# A minibinder for ribosomal RNA large subunit methyltransferase H, edit by edit

The starting design was a 64-residue minibinder that laid three helices against its target, ribosomal RNA large subunit methyltransferase H from Streptococcus pyogenes serotype M3.

Target sequence: MKVKLICVGKLKERYLKDGISEYQKRLSRFCQFEMIELTDERTPDKASFADNQLIMSKEAQRIHKKIGERDFVIALAIEGKQFPSETFSELISGVTVKGYSTITFIIGGSLGLDSIIKKRANMLMSFGLLTLPHQLMRLVLTEQIYRAFMITKGSPYHK

Starting design: NNLTDAQIEAQAQNIAAILLGDKPLSRERWVFIFQKEYEKLKKNGELTDDQDKFFKRAMELFEQ

Predicted complex (target, then binder):
């Protein structure tokens, strides 16, 4: 099974890069894990509503190019469903049973995701109502994906 | 965001619960990472009151 993580923006901080690297190494035992970093648009200090919409649209076009037509797409959005780790593990396993070979997670930029990406998504997922730094959430999501595989294998990791 | 204290607590508890246990990253690594992200937001003037409460509570939970 292939797991893609499409992220807007490149990691800047060593402590995030190192943390993600630890989980990517561990994930290679369970899946083909691919992290795709897309170029973000600079947000002007006094961006208009129209400026923000254009930025989100450009980011959405880049994201769309990386989504496979047959991918099961999970996009991070505040309005998405929150999952306990056991439920999330069941979701990941169930996608394979439904005949998908690729799960694609999407984390947008600081402005969030354009509605066209949310409409493409098979599911929206949330870690809570509070907006947190997207590069931090990339690390948190990567840990959760790893935990989901460990639960499926019956590992004591989750216990 | 303008969340209630209960909503912030719930998110901090959920994040702590999903990150703790036997893992590639230790509790000390998670505290370090969250502290650095907190300091970055504060230095840049981007830290909201809700985020301040969340980060402090999450790091406290990591250390339990």
């Amino acid at each position: 099974m292939k797991v893609k993580l499409i992220c807007v923006g490149k990691l800047k901080e060593r402590y995030l890069k190192d943390g993600i690297s630890e989980y990517q190494k561990r994930l290679s035992r369970f899946c083909q894990f691919e992290m795709i970093e897309l170029t973000d648009e600079r947000t002007p200090d006094k961006a208009s509503f129209a400026d923000n919409q254009l930025i989100m649209s450009k980011e959405a076009q880049r994201i769309h190019k990386k989504i496979g037509e047959r991918d099961f797409v999970i996009a991070l959005a505040i309005e998405g469903k929150q999952f306990p780790s056991e439920t999330f593990s069941e979701l990941i396993s169930g996608v394979t049973v439904k005949g998908y070979s690729t799960i694609t997670f999407i984390i947008g930029g600081s402005l969030g995701l354009d509605s066209i990406i949310k409409k493409r998504a098979n599911m929206l997922m949330s870690f809570g109502l509070l907006t947190l730094p997207h590069q931090l959430m990339r690390l948190v999501l990567t840990e959760q994906i790893y935990r989901a595989f460990m639960i499926t294998k019956g590992s004591p990791y989750h216990k | 965001n303008n969340l209630t204290d209960a909503q912030i607590e719930a998110q901090a508890q959920n994040i702590a619960a999903i990150l703790l246990g036997d893992k590639p990253l230790s509790r000390e690594r998670w505290v370090f990472i969250f502290q650095k992200e907190y300091e970055k937001l504060k230095k840049n003037g981007e830290l909201t009151d809700d985020q301040d409460k969340f980060f402090k509570r999450a790091m406290e939970l990591f250390e339990q």

The binder's first and third helices met the target loop from Phe127 to Pro133, while its second lay across target Tyr15, Leu136 and Leu139. All structures and outcomes here were computed, and experiments might show something different.

## Ile33Val

We begin in the binder's second helix, where Ile33 rested against target Tyr15 and Leu139. With valine there, the predicted hold was neither tighter nor looser. Valine reached both partners, so the missing methyl group seemed dispensable. The starting design stayed in place.

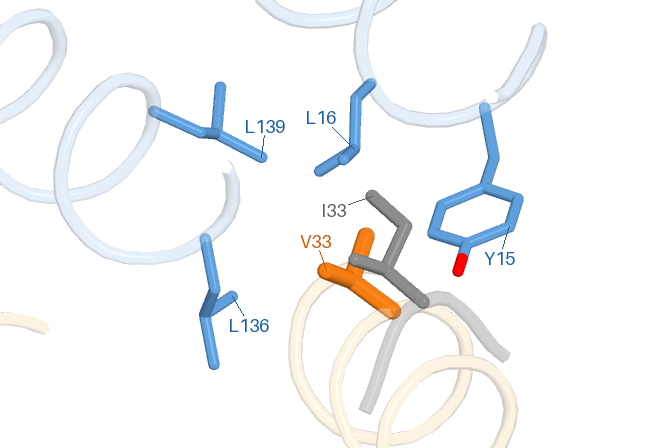
Ile33Val, with the old side chain in gray, the new one in orange, and target Tyr15, Leu16, Leu136 and Leu139 in blue. These views use one predicted model apiece and draw its polar contacts as dashes; the text counts only contacts that most of the models share.

## Gln51Leu

In the third helix, Gln51 touched target Leu130 and hydrogen-bonded to the backbone of Thr131. Gln51Leu was likely an improvement, and it was carried forward. Leucine gave up the bond but stayed against Leu130, which suggested that a nonpolar neighbor suited this spot better.

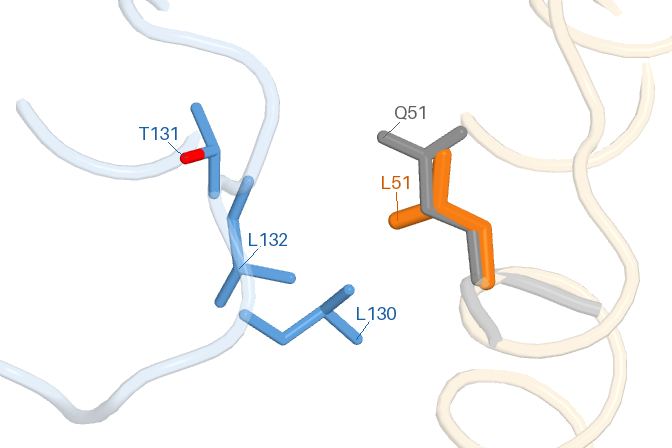
Gln51Leu beside target Leu130, Thr131 and Leu132.

## Phe54Ile

A turn further along, the binder's Phe54 lay on target Leu130 and Leu132. The isoleucine mutant was predicted to be a worse binder and was dropped. It left both leucines and only grazed target Thr131, probably because a short, branched side chain lacked the ring's reach.

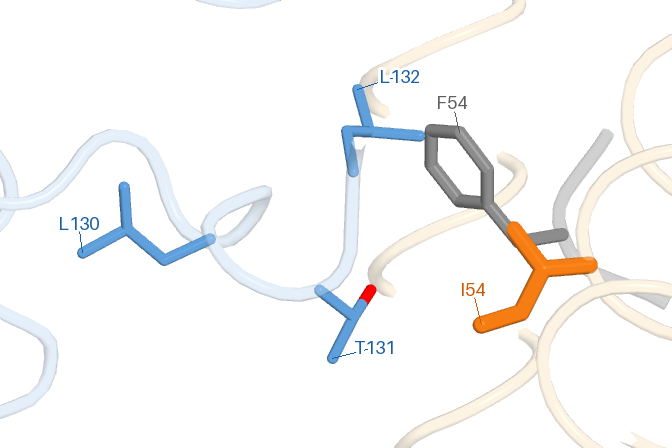
Phe54Ile with target Leu130, Thr131 and Leu132.

## Gln11Ile

Gln11, in the first helix, hydrogen-bonded to the target backbone at Phe127, Leu129 and Leu130. Upon Gln11Ile, the complex was predicted to form about as readily. Isoleucine lost those bonds and hardly met the loop, so the contacts did not explain the tolerance. Glutamine stayed.

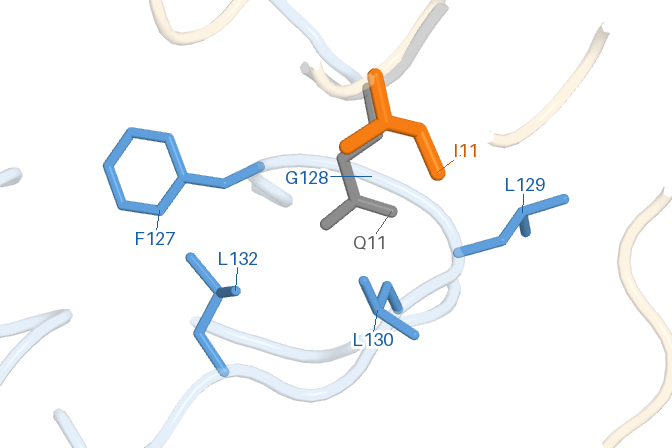
Gln11Ile near target Phe127, Gly128, Leu129 and Leu130.

## Gln7Leu

Earlier in that helix, Gln7 only brushed target Leu129. Changing it to leucine left the modelled grip much the same. Leu7 did settle against Leu129, but the added nonpolar contact apparently mattered little, and the edit was not kept.

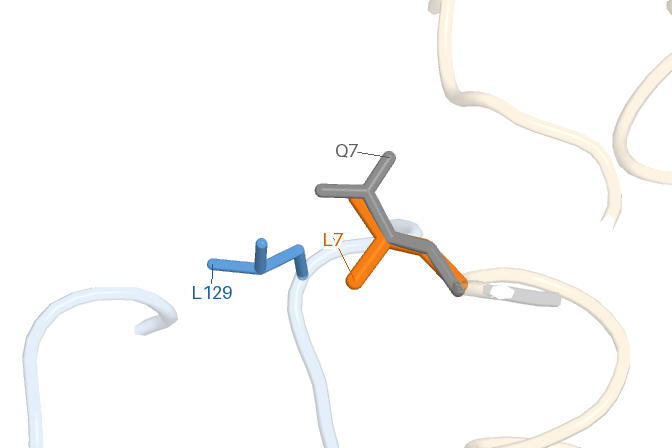
Gln7Leu next to target Leu129.

## Gln11Trp/Asn14Leu

This mutant replaced both the loop-binding Gln11 and its helix neighbor Asn14, which hydrogen-bonded to target Gln82. The pair was likely a large setback. Tryptophan spread over the target loop but kept only the bond to Phe127, while leucine lost the bond to Gln82. Either edit could have been responsible, and neither was retained.

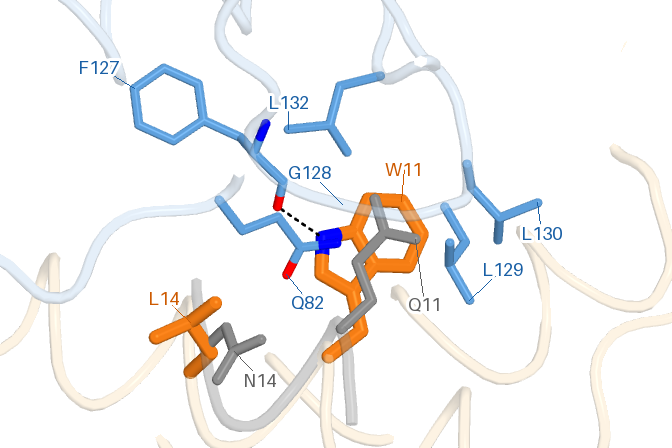
Gln11Trp/Asn14Leu with target Gln82, Phe127, Leu130 and Leu132.

## Ile18Lys/Phe32Tyr

Ile18, in the first helix, sat against target Phe127 and Gln144, and Phe32, in the second, skimmed target Tyr15. This mutant was predicted to be a better binder and became the best design so far.

Lys18 kept both neighbors and added a hydrogen bond to the backbone of target Phe83, while Tyr32 remained at the margin. Lysine's long carbon chain and polar tip offered a plausible explanation, although neither edit was tried alone.

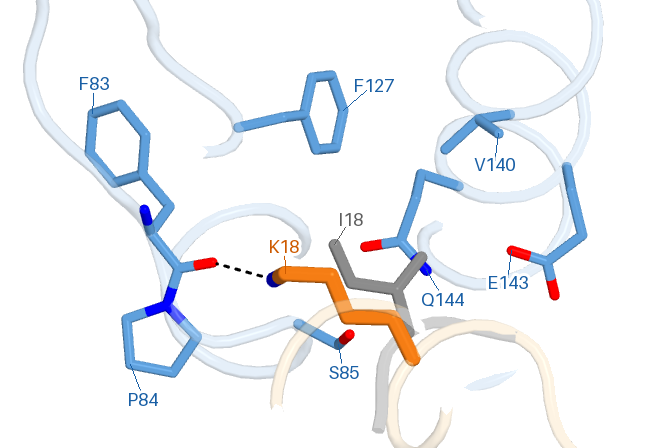
Ile18Lys among target Phe83, Phe127 and Gln144.

## Phe54Leu

Next, leucine replaced the binder's Phe54, the ring spanning target Leu130 and Leu132. The complex was expected to form far less readily, so phenylalanine stayed. Leucine held Leu130 but missed Leu132, suggesting that hydrophobic character alone was not enough here.

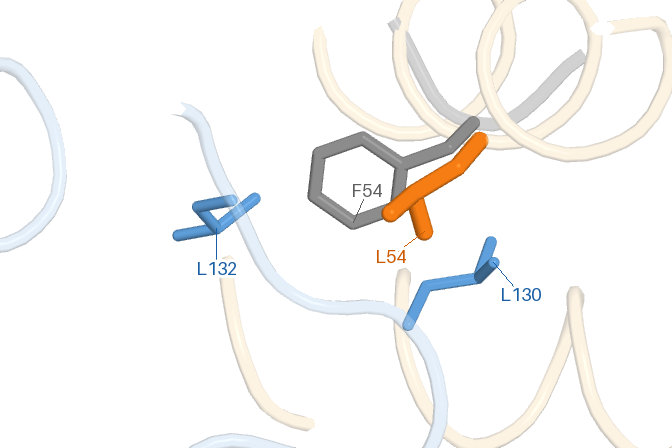
Phe54Leu beside target Leu130 and Leu132.

## Arg29Leu/Glu37Trp

In the second helix, Arg29 scarcely reached target Asp18 and Gly19, whereas Glu37 hydrogen-bonded to target Tyr15 and leaned on Leu136. With both changed, the computed hold was far looser, and the mutant was set aside.

Leu29 found no lasting partner. Trp37 touched target Tyr15, Leu16, Pro133 and Gln135 but lost the hydrogen bond. Trading a polar match for bulk may have hurt, though the arginine's removal could also have contributed.

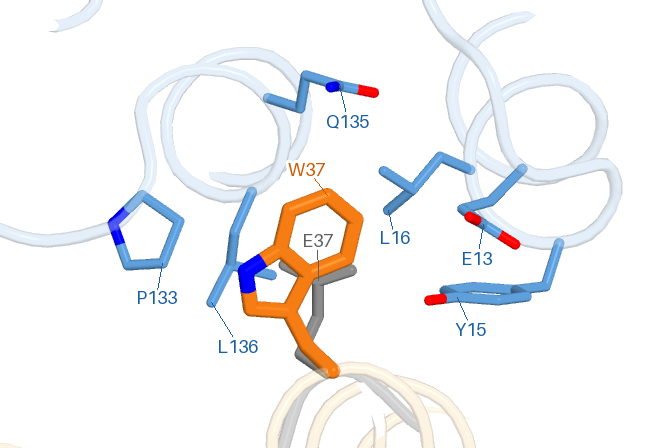
Glu37Trp among target Tyr15, Leu16, Pro133 and Gln135.

## Gly21Ala

Gly21, in the loop after the binder's first helix, made only glancing contact with target Arg147 and Tyr157. Gly21Ala was likely an improvement, and it joined the best design so far. The new methyl group rested on Tyr157, and alanine may also have steadied the loop, being less flexible than glycine.

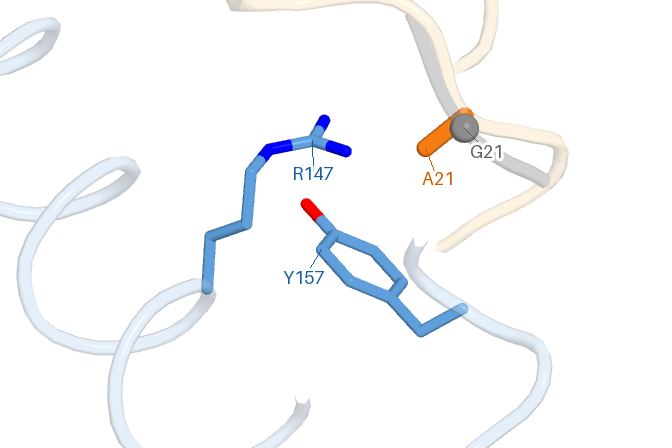
Gly21Ala near target Arg147 and Tyr157.

## Phe54Ile alongside Lys18, Ala21 and Tyr32

Phe54Ile came up again in the updated binder, where the ring still covered target Leu130 and Leu132. The prediction was a far worse binder, and the edit was discarded. Isoleucine again lost both leucines, and the binder's Gln11 lost its bond to target Phe127. Every replacement at position 54 had given up Leu132, pointing to reach as the likely requirement.

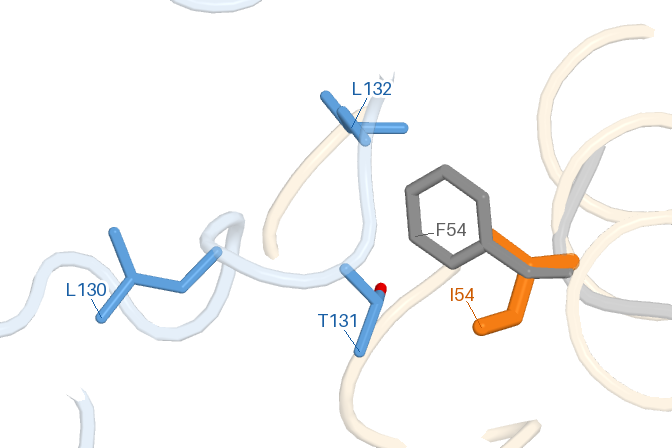
Phe54Ile near target Leu130, Thr131 and Leu132.

## Tyr32Trp

The binder's Tyr32 lay just within reach of target Tyr15. Upon Tyr32Trp, the modelled complex formed about as readily. The larger ring made fuller contact with Tyr15, but that apparently added little at the edge of the interface, and tyrosine remained.

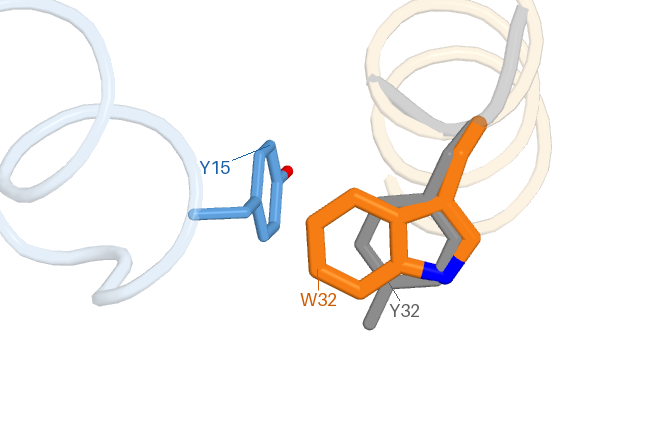
Tyr32Trp beside target Tyr15.

## Lys36Arg

One turn along the second helix, Lys36 lay against the same target tyrosine. Arginine made the predicted hold neither tighter nor looser and was not adopted. It kept the Tyr15 contact, as one might expect when one long, positive side chain replaces another.

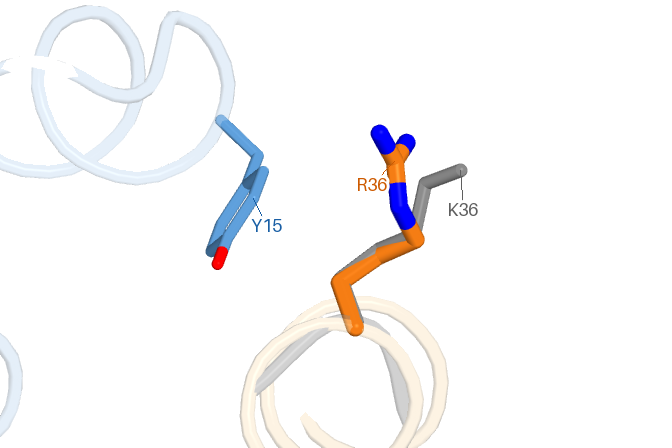
Lys36Arg with target Tyr15.

## Gln11Asn/Lys40Ser

Here two binder residues were shortened: Gln11, bonded to the target loop, and Lys40, which formed a salt bridge from the second helix to target Glu13. The pair was likely a wash and was not carried forward.

Asparagine preserved the backbone bonds, while serine lost the salt bridge. That bridge may have been dispensable, or new bonds from the binder's Asn1 to target Thr131 may have compensated.

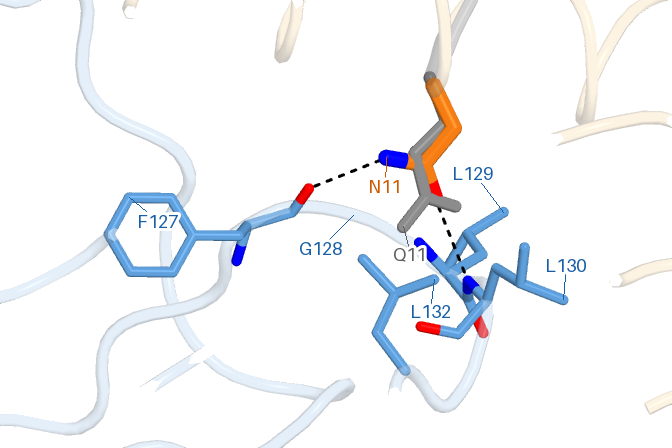
Gln11Asn along target Phe127, Gly128, Leu129 and Leu130.

## Leu19His

At the end of the first helix, Leu19 nestled against target Val140 and Glu143. Histidine there gave a far worse predicted binder, so leucine stayed. His19 lost Val140, and the neighboring Lys18 let go of target Phe83 and Phe127. A polar ring probably fitted poorly beside the valine and unsettled its surroundings.

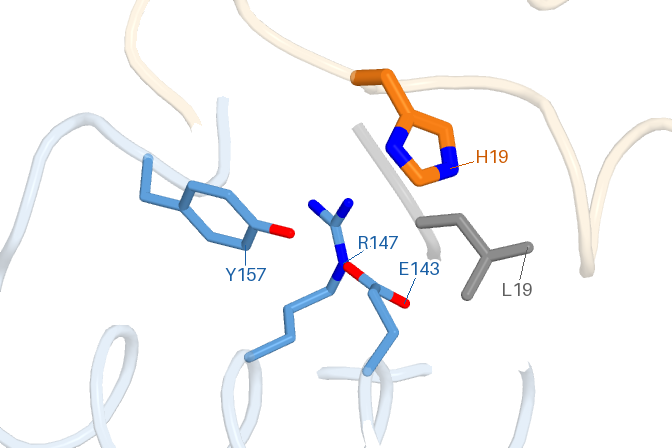
Leu19His, with the old binder laid onto the new pose, near target Glu143, Arg147 and Tyr157.

## Ala21Lys

Back in the binder's loop, Ala21 rested on target Tyr157. Upon Ala21Lys, the complex was predicted to form far less readily, and alanine was retained.

Lysine reached target Arg147 and bonded to the backbone of His158 and Lys159. However, it left Tyr157, and the backbone of the binder's Leu20 lost its bond to Arg147. A long, positive side chain may have been awkward among those basic residues.

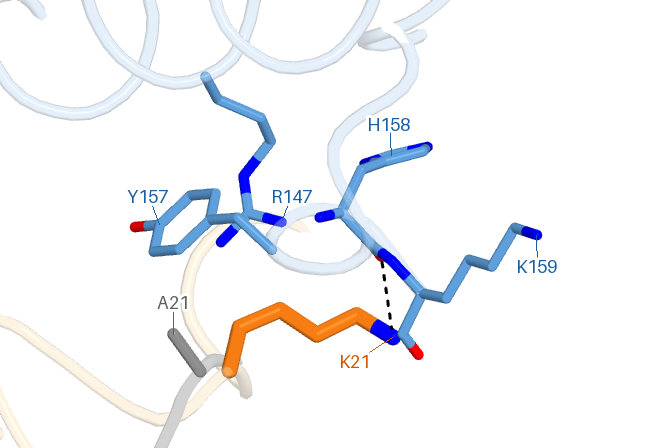
Ala21Lys among target Arg147, Tyr157, His158 and Lys159.

## Glu37Asp/Leu51Met

The binder's Glu37 engaged target Tyr15 and Leu136, and its Leu51 touched target Leu130. Changing both made the computed grip far looser, and neither edit was kept. Aspartate still bonded to Tyr15 but fell short of Leu136, while methionine only skirted Leu130. Poorer packing at either site could have explained the result.

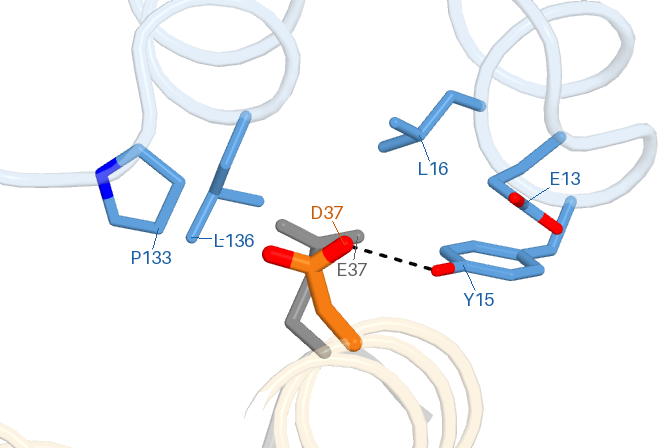
Glu37Asp near target Tyr15, Pro133 and Leu136.

## Gln11Leu

Leucine then took the place of the binder's Gln11, whose amide bonded to the target loop's backbone. This was likely a large setback, and glutamine stayed.

Leucine touched target Gly128 and Leu130 without those bonds, and the binder's Ile15 and Lys18 both came off target Phe127. Recall that isoleucine had lost the same bonds at no clear cost in an earlier design. Side-chain shape or the intervening edits may therefore have mattered, but the contacts did not settle it.

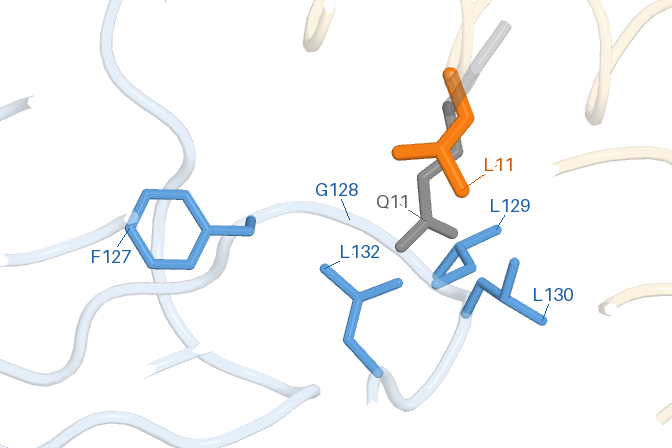
Gln11Leu beside target Phe127, Gly128 and Leu130.

## Asn14Lys/Lys36Tyr

The binder's Asn14 now only brushed target Gln82 and Phe127, while its Lys36 lay on target Tyr15. The double mutant was predicted to be a far worse binder and was dropped.

Tyr36 kept the tyrosine contact. Lys14 bonded to the backbone of target Phe83 and leaned on Phe127, the very contacts that the binder's Lys18 lost. The two lysines may have competed for one site, although neither edit was tested separately.

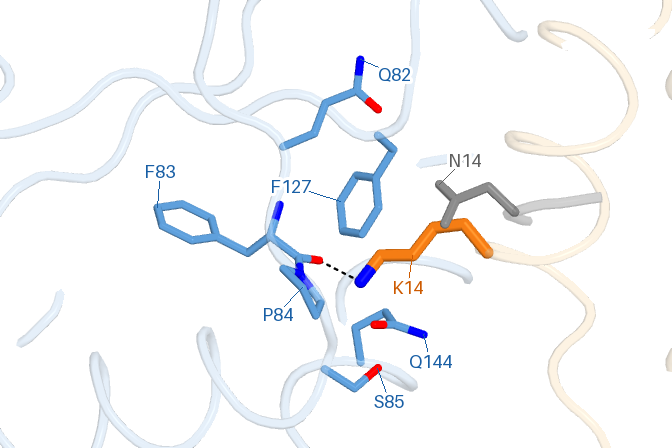
Asn14Lys among target Gln82, Phe83 and Phe127.

## Ile18Lys/Gly21Ala/Phe32Tyr/Gln51Leu

The best design overall carried these four edits. It was predicted to bind far better than the start, with a confidently modelled interface.

Final design: NNLTDAQIEAQAQNIAAKLLADKPLSRERWVYIFQKEYEKLKKNGELTDDLDKFFKRAMELFEQ

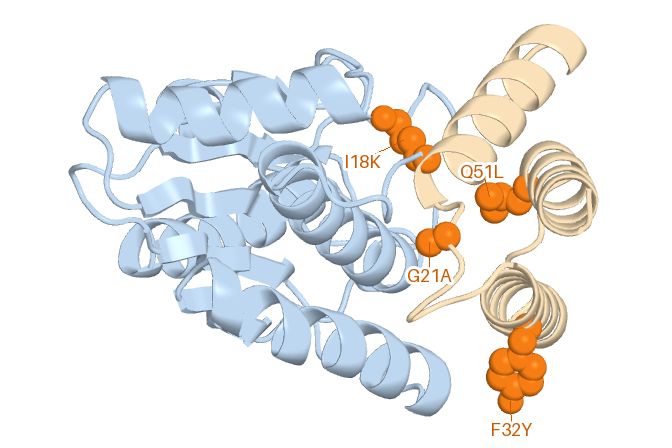
The whole final complex, with the target in pale blue, the binder in pale orange and the side chains that differ from the start as orange spheres.

So what did this target want from a binder? Against its Leu130 and Leu132, the predictions favored nonpolar side chains with the shape to reach them: leucine at binder position 51 and phenylalanine at 54. They also favored leucine at 19 against target Val140, and a small alanine at 21 against target Tyr157.

Among polar binder residues, the predictions supported an amide at 11 facing the target backbone, though isoleucine was tolerated once. Lysine at 18 and glutamate at 37 also appeared favorable, on the evidence of paired edits only. Binder positions 7, 32, 33 and 36 accepted the single edits tried without benefit.

The predictions argued against smaller aliphatic residues at 54, histidine at 19, lysine at 21, leucine at 11 and, less certainly, a second lysine at 14. Extra contacts alone were a poor guide, especially when they displaced ones the binder already had.